A binder to this DUF4129 domain-containing protein faces a problem of mixed chemistry. The site presents methionines and aromatic rings alongside lysine, arginine and glutamate. Covering nonpolar surface is generally favorable, but taking water away from a charged group is costly unless a new partner replaces it. All structures and effects on binding described here come from computation, not from measurement.

Target sequence: MAKKKKGKSTGQSFDLSGKLKNIQTLVLTKRPKEAIAYQYMLFTMICGMKYREAKHPSQSIRDFAMTMVRNHSLNPANVYPFVQEVEHIIYGGRQPDNEAYQRSLERFGEVFREITGKKLPKL

Starting minibinder, 73 residues: DIKKKIKKKIKKYMDVDIDDDDVFLFFVLEKSYGKVVKEAKKKGLSREEIYNLMDELFFVALEAKDERRRRRQ

The two are predicted to dock like this:
Amino acid sequence: MAKKKKGKSTGQSFDLSGKLKNIQTLVLTKRPKEAIAYQYMLFTMICGMKYREAKHPSQSIRDFAMTMVRNHSLNPANVYPFVQEVEHIIYGGRQPDNEAYQRSLERFGEVFREITGKKLPKL
Amino acid sequence: DIKKKIKKKIKKYMDVDIDDDDVFLFFVLEKSYGKVVKEAKKKGLSREEIYNLMDELFFVALEAKDERRRRRQ
Repeated sequence: MAKKKKGKSTGQSFDLSGKLKNIQTLVLTKRPKEAIAYQYMLFTMICGMKYREAKHPSQSIRDFAMTMVRNHSLNPANVYPFVQEVEHIIYGGRQPDNEAYQRSLERFGEVFREITGKKLPKL
Repeated sequence: DIKKKIKKKIKKYMDVDIDDDDVFLFFVLEKSYGKVVKEAKKKGLSREEIYNLMDELFFVALEAKDERRRRRQ
């Protein structure tokens, strides 16, 4: 059986569509903090796919974002507000309400579009 | 295999004295992702394969958080 129930591929493929649905599933099962943590993980993955630069374990959430701005000209007006929101929600001890989650999703969408060239599907 | 090693590592953290479940989740993920990347590079896994493992790890860690919460009730 393949590692994920997304159909076995001969060469491992990057299933972006399935990963985006995981965000939706986390929210629908009342896990908005986990959805925001997953959004950040997905951010590092799409960066790695486009720029061939992985987040190192020694890098903080913020360090990696700064590296993307410096090395790959990612727009700080998009990426820094996104990462700040992730940090505040995960490490600040706050439970996000629906409004905070929607703001996080909107910021992720801006960064997603910059990196992939595609509009974030409705989640 | 790598997934089995990750599950064993996550089980080591079930008794850690962390009250907040979200802090526990993020702690487990941070500790485990570094190990995944190191082991996968040793085996020559592609970037896509590593990312699929990290995706699987997220849900393994989430289940561990839920199981830990159930045990502590």

The binder meets the target through its second and third helices. Each mutant is compared with the template, meaning the best design so far, and all mutations are in the binder.

## Mutant 1

The mutations are Tyr33 to Phe in helix 2, with Tyr51 to Phe and Glu56 to Ala in helix 3. Tyr33 rests on target Met41, and Tyr51 on target Phe14, Met45 and Met49. Glu56 has no steady target contact.

The result is a large predicted loss. The mutant cannot be placed reliably on the target, so contacts cannot show whether either hydroxyl or the charge is responsible.

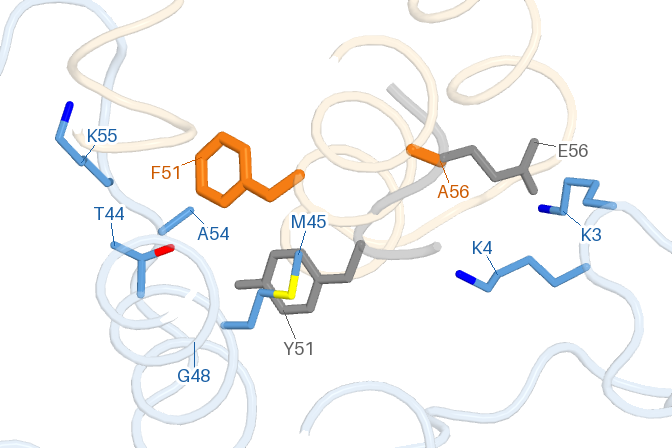
Tyr51 to Phe and Glu56 to Ala, overlaid on the template's pose, with old side chains gray, new ones orange and target residues, including Thr44, Met45 and Lys55, blue. In every panel, a dashed line is a polar contact in that particular model; the text goes by what most predictions agree on, which may be fewer bonds.

## Mutant 2

Helix 3 takes Leu53 to Asn, Phe58 to Ala and Leu62 to His. Leu53 makes no lasting target contact, Phe58 lies against target Leu26, Glu34, Ala37, Tyr38 and Met41, and Leu62 meets target Arg31 and Glu34.

This mutant scores far below the template and has no dependable binding orientation. Removing the broad ring plausibly leaves a cavity, although the other mutations may contribute.

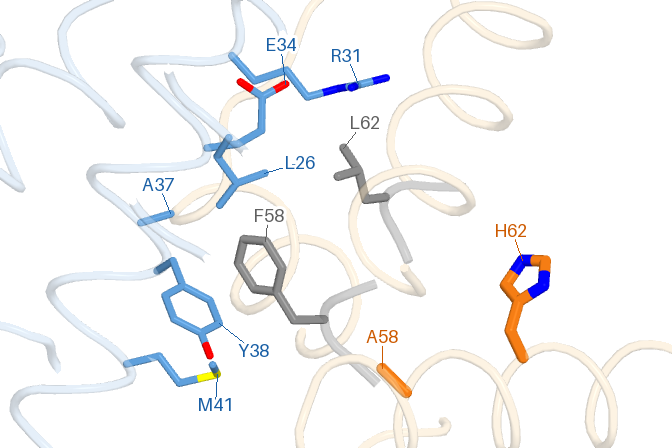
Phe58 to Ala and Leu62 to His, overlaid on the template's pose near target Arg31, Glu34, Tyr38 and Met41.

## Mutant 3

Three helix 3 acids change: Glu48 to Lys, Glu49 to Ser and Glu56 to Gln. Glu48 touches target Ser13 and Met49, Glu49 touches target Gln12, and Glu56 has no regular partner.

The set is predicted to diminish binding sharply, and the complex becomes uncertain. A more positive helix may be a poor match for a site rich in lysine and arginine.

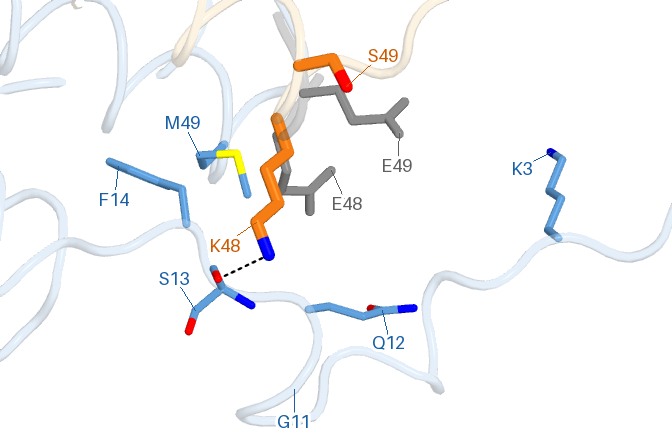
Glu48 to Lys and Glu49 to Ser, with target Gln12, Ser13, Phe14 and Met49.

## Mutant 4

Asp20 to Asn in a loop joins Val37 to Leu in helix 2 and Leu62 to Ile. Of the old residues, only Leu62 steadily touches the target, at Arg31 and Glu34.

A large predicted gain follows, and this mutant becomes the template. Leu37 reaches target Pro57, Ile62 keeps the same neighbors, and Asn20 makes no steady contact, while binder Phe58 leaves target Leu26. Longer nonpolar reach at position 37 may help, but no mutation is tested alone.

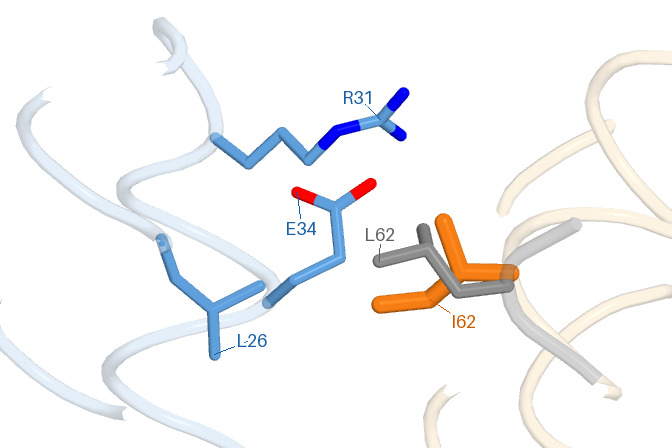
Leu62 to Ile, with target Leu26, Arg31 and Glu34.

## Mutant 5

Next come Phe26 to Leu and Tyr33 to His in helix 2, plus Glu48 to Arg. In the new template, Phe26 contacts target Ile90, Tyr33 target Met41, and Glu48 target Ser13, Phe14 and Met49.

The mutant scores far below the template. Leu26 moves to target Tyr91, His33 only grazes target Met41, and Arg48 retains the old neighbors. Reduced nonpolar cover and the reversed charge are both possible causes.

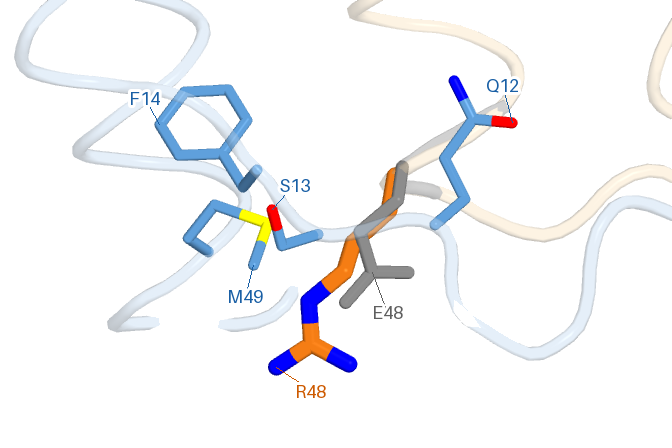
Glu48 to Arg beside target Gln12, Ser13, Phe14 and Met49.

## Mutant 6

Larger side chains enter through Phe26 to Trp, Glu48 to Trp and Phe58 to Tyr. Phe26 sits on target Ile90, Glu48 on target Ser13, Phe14 and Met49, and Phe58 on target Ala37, Tyr38 and Met41.

The predicted loss is large. Both tryptophans touch more of the target, and Tyr58 hydrogen-bonds to the backbone of target Glu34 and Tyr38. However, Tyr58 leaves target Ala37, and binder Asn52 loses its hydrogen bond to target Lys19. Bulk may add contacts while disturbing the fit.

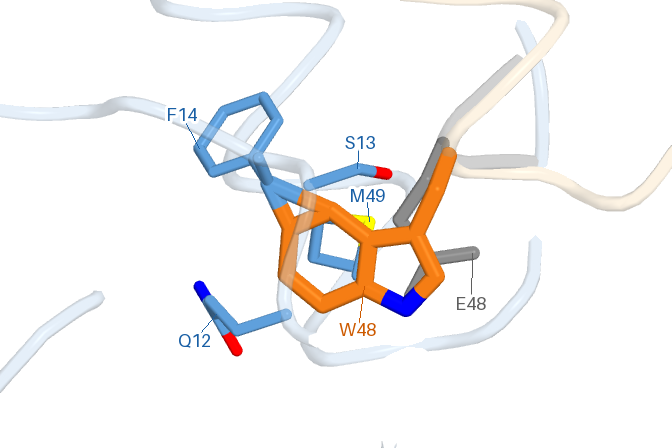
Glu48 to Trp, with target Gln12, Ser13, Phe14 and Met49.

## Mutant 7

This mutant carries Asp22 to Tyr, Phe26 to Met and Tyr51 to Arg. Asp22, in helix 2, forms a salt bridge with target Lys33. Phe26 meets target Ile90, and Tyr51 covers target Phe14, Met45 and Met49.

It is predicted to diminish binding greatly, and the binder shifts. Tyr22 and Met26 find new neighbors, but the salt bridge disappears. Arg51 hydrogen-bonds to the backbone of target Ser13 and leaves target Met49. A charge probably suits that nonpolar patch poorly.

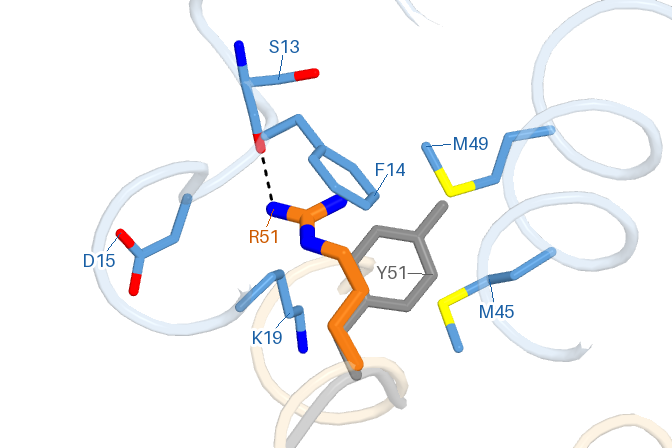
Tyr51 to Arg, with the template overlaid on the new pose near target Ser13, Phe14, Met45 and Met49.

## Mutant 8

The mutations are Asp22 to Tyr, Glu48 to Asp and Asp55 to Ala. Asp22 pairs with target Lys33, and Glu48 touches target Ser13, Phe14 and Met49. Asp55, in helix 3, forms a salt bridge with target Lys19 and hydrogen bonds with target Asn22 and Tyr38.

The mutant scores far below the template, with no trustworthy placement. Alanine cannot maintain the polar network of Asp55, which is a likely part of the cost.

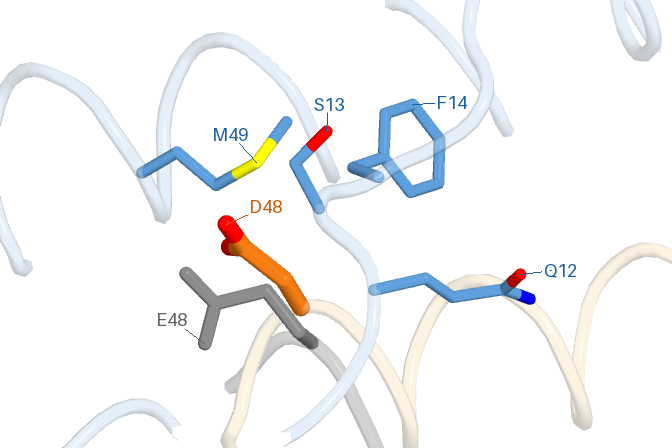
Glu48 to Asp near target Gln12, Ser13, Phe14 and Met49.

## Mutant 9

Helix 2 takes Leu25 to Lys and Leu37 to Ser, and helix 3 takes Lys65 to Arg. Leu25 brushes target Glu34, Leu37 rests on target Pro57, and Lys65 pairs with target Glu34 near the like charge of target Arg31.

A large predicted loss results. Arg65 keeps the salt bridge and Lys25 meets target Tyr91, but Ser37 loses contact. The binder shifts, separating its Asp22 from target Lys33 and its Phe26 from target Ile90. The leucines may help seat helix 2.

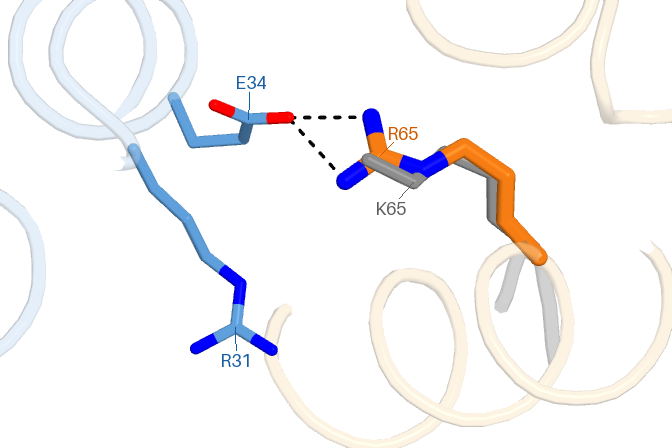
Lys65 to Arg, with target Arg31 and Glu34.

## Mutant 10

Charges change through Phe26 to Glu, Glu48 to Arg and Asp66 to Asn. Phe26 contacts target Ile90, and Glu48 target Ser13, Phe14 and Met49. Asp66, late in helix 3, forms a salt bridge with target Arg31.

Together they are predicted to diminish binding steeply. Glu26 lies against target Tyr91, Arg48 leaves target Met49, and Asn66 holds target Arg31 by a hydrogen bond instead. Giving up both a nonpolar ring and an ion pair could explain this.

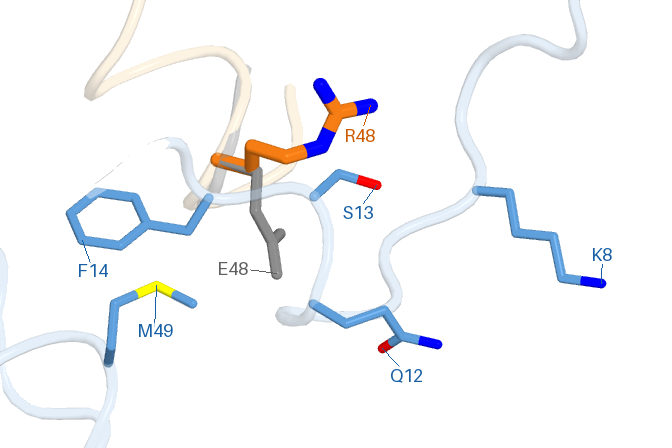
Glu48 to Arg, with target Lys8, Gln12, Ser13, Phe14 and Met49.

## Mutant 11

Phe26 to Lys accompanies Asp55 to Gly and Phe58 to Met. Phe26 touches target Ile90, Asp55 bonds with target Lys19, Asn22 and Tyr38, and Phe58 covers target Ala37, Tyr38 and Met41.

This combination scores below the template. Lys26 moves to target Tyr91, and Gly55 offers only a backbone hydrogen bond to target Tyr38. Met58 keeps the ring's neighbors, so the cost may lie mainly at the other positions.

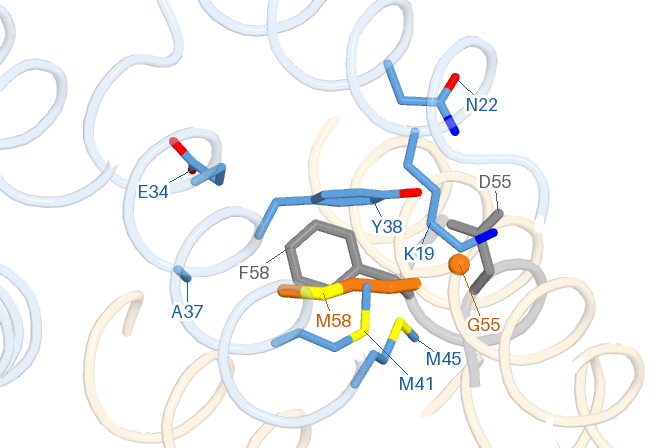
Phe58 to Met and Asp55 to Gly, with target Lys19, Asn22, Ala37, Tyr38 and Met41.

## Mutant 12

Here the mutations are Tyr33 to Ile, Tyr51 to Thr and Ile62 to Lys. Tyr33 meets target Met41, Tyr51 target Phe14, Met45 and Met49, and Ile62 target Arg31 and Glu34.

The predicted loss is large, and no well-defined complex emerges. Threonine is probably too short to replace the ring, and Lys62 might repel target Arg31.

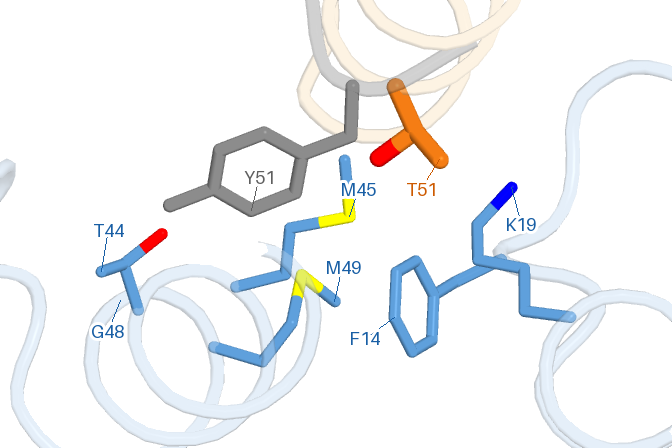
Tyr51 to Thr, overlaid on the template's pose near target Phe14, Met45 and Met49.

## Mutant 13

Helix 3 receives Arg47 to Trp, Tyr51 to Phe and Glu56 to Ala. Arg47 lies along target Gly48, Met49 and Arg52, donating hydrogen bonds to the backbone despite the nearby positive charge. Tyr51 covers target Phe14, Met45 and Met49, and Glu56 has no steady partner.

The mutant scores below the template. Trp47 adds target Ala54 but gives up the hydrogen bonds, and Phe51 adds target Leu16, Lys19 and Leu42. Binder Asp55 loses its bond to target Asn22. These contacts do not clearly explain the loss, and removing the charge of Glu56 may matter.

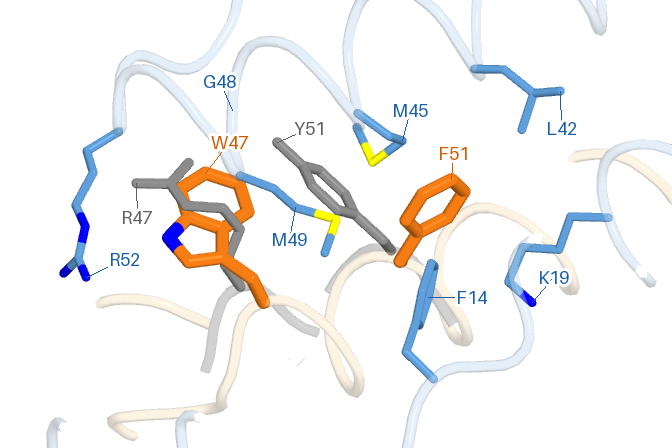
Tyr51 to Phe and Arg47 to Trp, with target Phe14, Leu42, Met45, Met49 and Arg52.

## Mutant 14

Arg47 to Trp and Tyr51 to Phe return, now with Asp22 to Gly. Arg47 again starts against target Gly48, Met49 and Arg52, Tyr51 against target Phe14, Met45 and Met49, and Asp22 paired with target Lys33.

This set is predicted to boost binding and becomes the template. Trp47 adds target Ala54 and hydrogen-bonds to the backbone of target Gly48. Phe51 adds target Leu16, Lys19, Leu42 and Ile46. Gly22 makes little contact, and binder Asp55 again loses its bond to target Asn22.

Without the hydroxyl, ring 51 may settle deeper, while Trp47 may relieve charge repulsion. Mutant 13 shares both mutations, however, so the difference lies in gaining Gly22, keeping Glu56, or both.

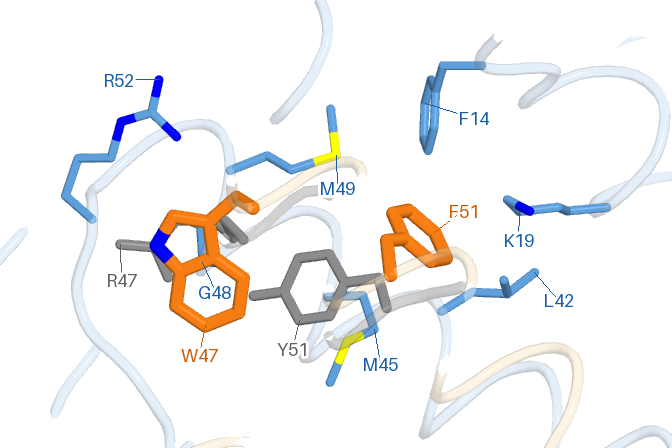
Tyr51 to Phe and Arg47 to Trp among target Phe14, Lys19, Leu42, Met45, Gly48, Met49 and Arg52.

## Mutant 15

Lys11 to Leu in helix 1 and Asp17 to Pro in a loop join Met54 to Tyr in helix 3. Only Met54 steadily touches the target, at Met45.

The outcome is a predicted loss. Leu11 and Pro17 make no steady contact, and Tyr54 stays on target Met45. Binder Trp47 loses its hydrogen bond and Phe51 leaves target Leu16, suggesting that the stiffer ring at 54 disturbs nearby packing.

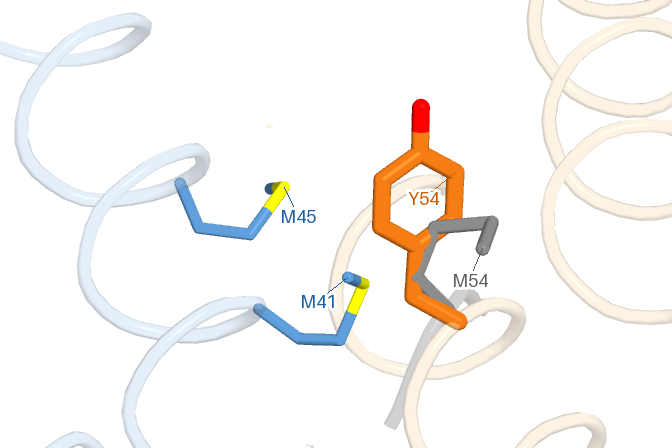
Met54 to Tyr, with target Met41 and Met45.

## Mutant 16

Phe24 to Tyr and Tyr33 to Leu in helix 2 accompany Met54 to Tyr. Phe24 has no lasting target contact. Tyr33 touches target Met45 and Lys55, hydrogen-bonding to the latter's backbone, and Met54 rests on target Met45.

The mutant scores below the template. Tyr24 gains no partner, and Leu33 touches only target Met41. Tyr54 keeps target Met45, but Trp47 again loses its hydrogen bond and Phe51 leaves target Leu16 and Lys19. The repetition points toward Tyr54, though losing Tyr33 may also cost.

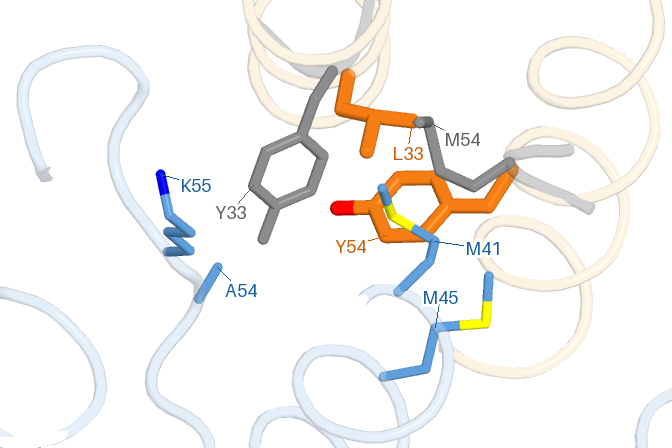
Tyr33 to Leu and Met54 to Tyr, with target Met41, Met45, Ala54 and Lys55.

## What the predictions favor

Mutant 14 is the best design and scores far above the start. It carries Asp20 to Asn, Asp22 to Gly, Val37 to Leu, Arg47 to Trp, Tyr51 to Phe and Leu62 to Ile.

Final sequence: DIKKKIKKKIKKYMDVDIDNDGVFLFFVLEKSYGKVLKEAKKKGLSWEEIFNLMDELFFVAIEAKDERRRRRQ

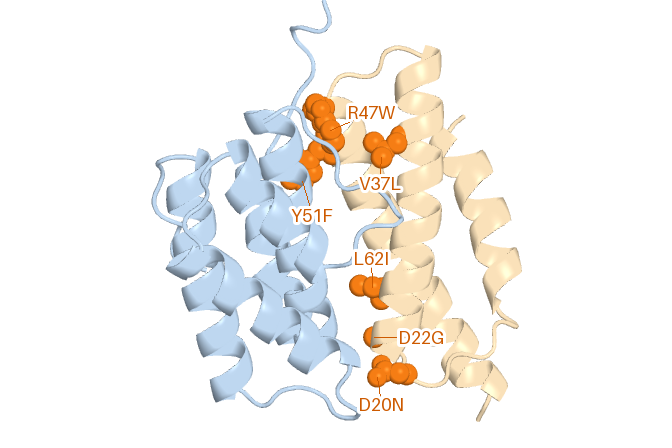
The final complex, with the target pale blue, the binder pale orange and side chains that differ from the start as orange spheres.

Because mutations come in groups, preferences at single positions are inferences. The predictions favor a nonpolar face on binder helix 3: Trp47 against target Gly48 and Met49, Phe51 among target Phe14, Leu42 and Met45, flexible Met54 on target Met45, and Phe58 and Phe59 around target Tyr38. Helix 2 supports this with Phe26 on target Ile90, Tyr33 at target Met45 and Lys55, and Leu37 on target Ala54.

Around this face, they favor complementary polar groups: binder Asp55 with target Lys19 and Tyr38, Lys65 with target Glu34, and Asp66 with target Arg31, with nonpolar Ile62 lying against those last two target residues. They disfavor sets that shrink or charge the rings at binder positions 26, 51 and 58, put tyrosine at 54, or replace the acids at 48, 55 and 56.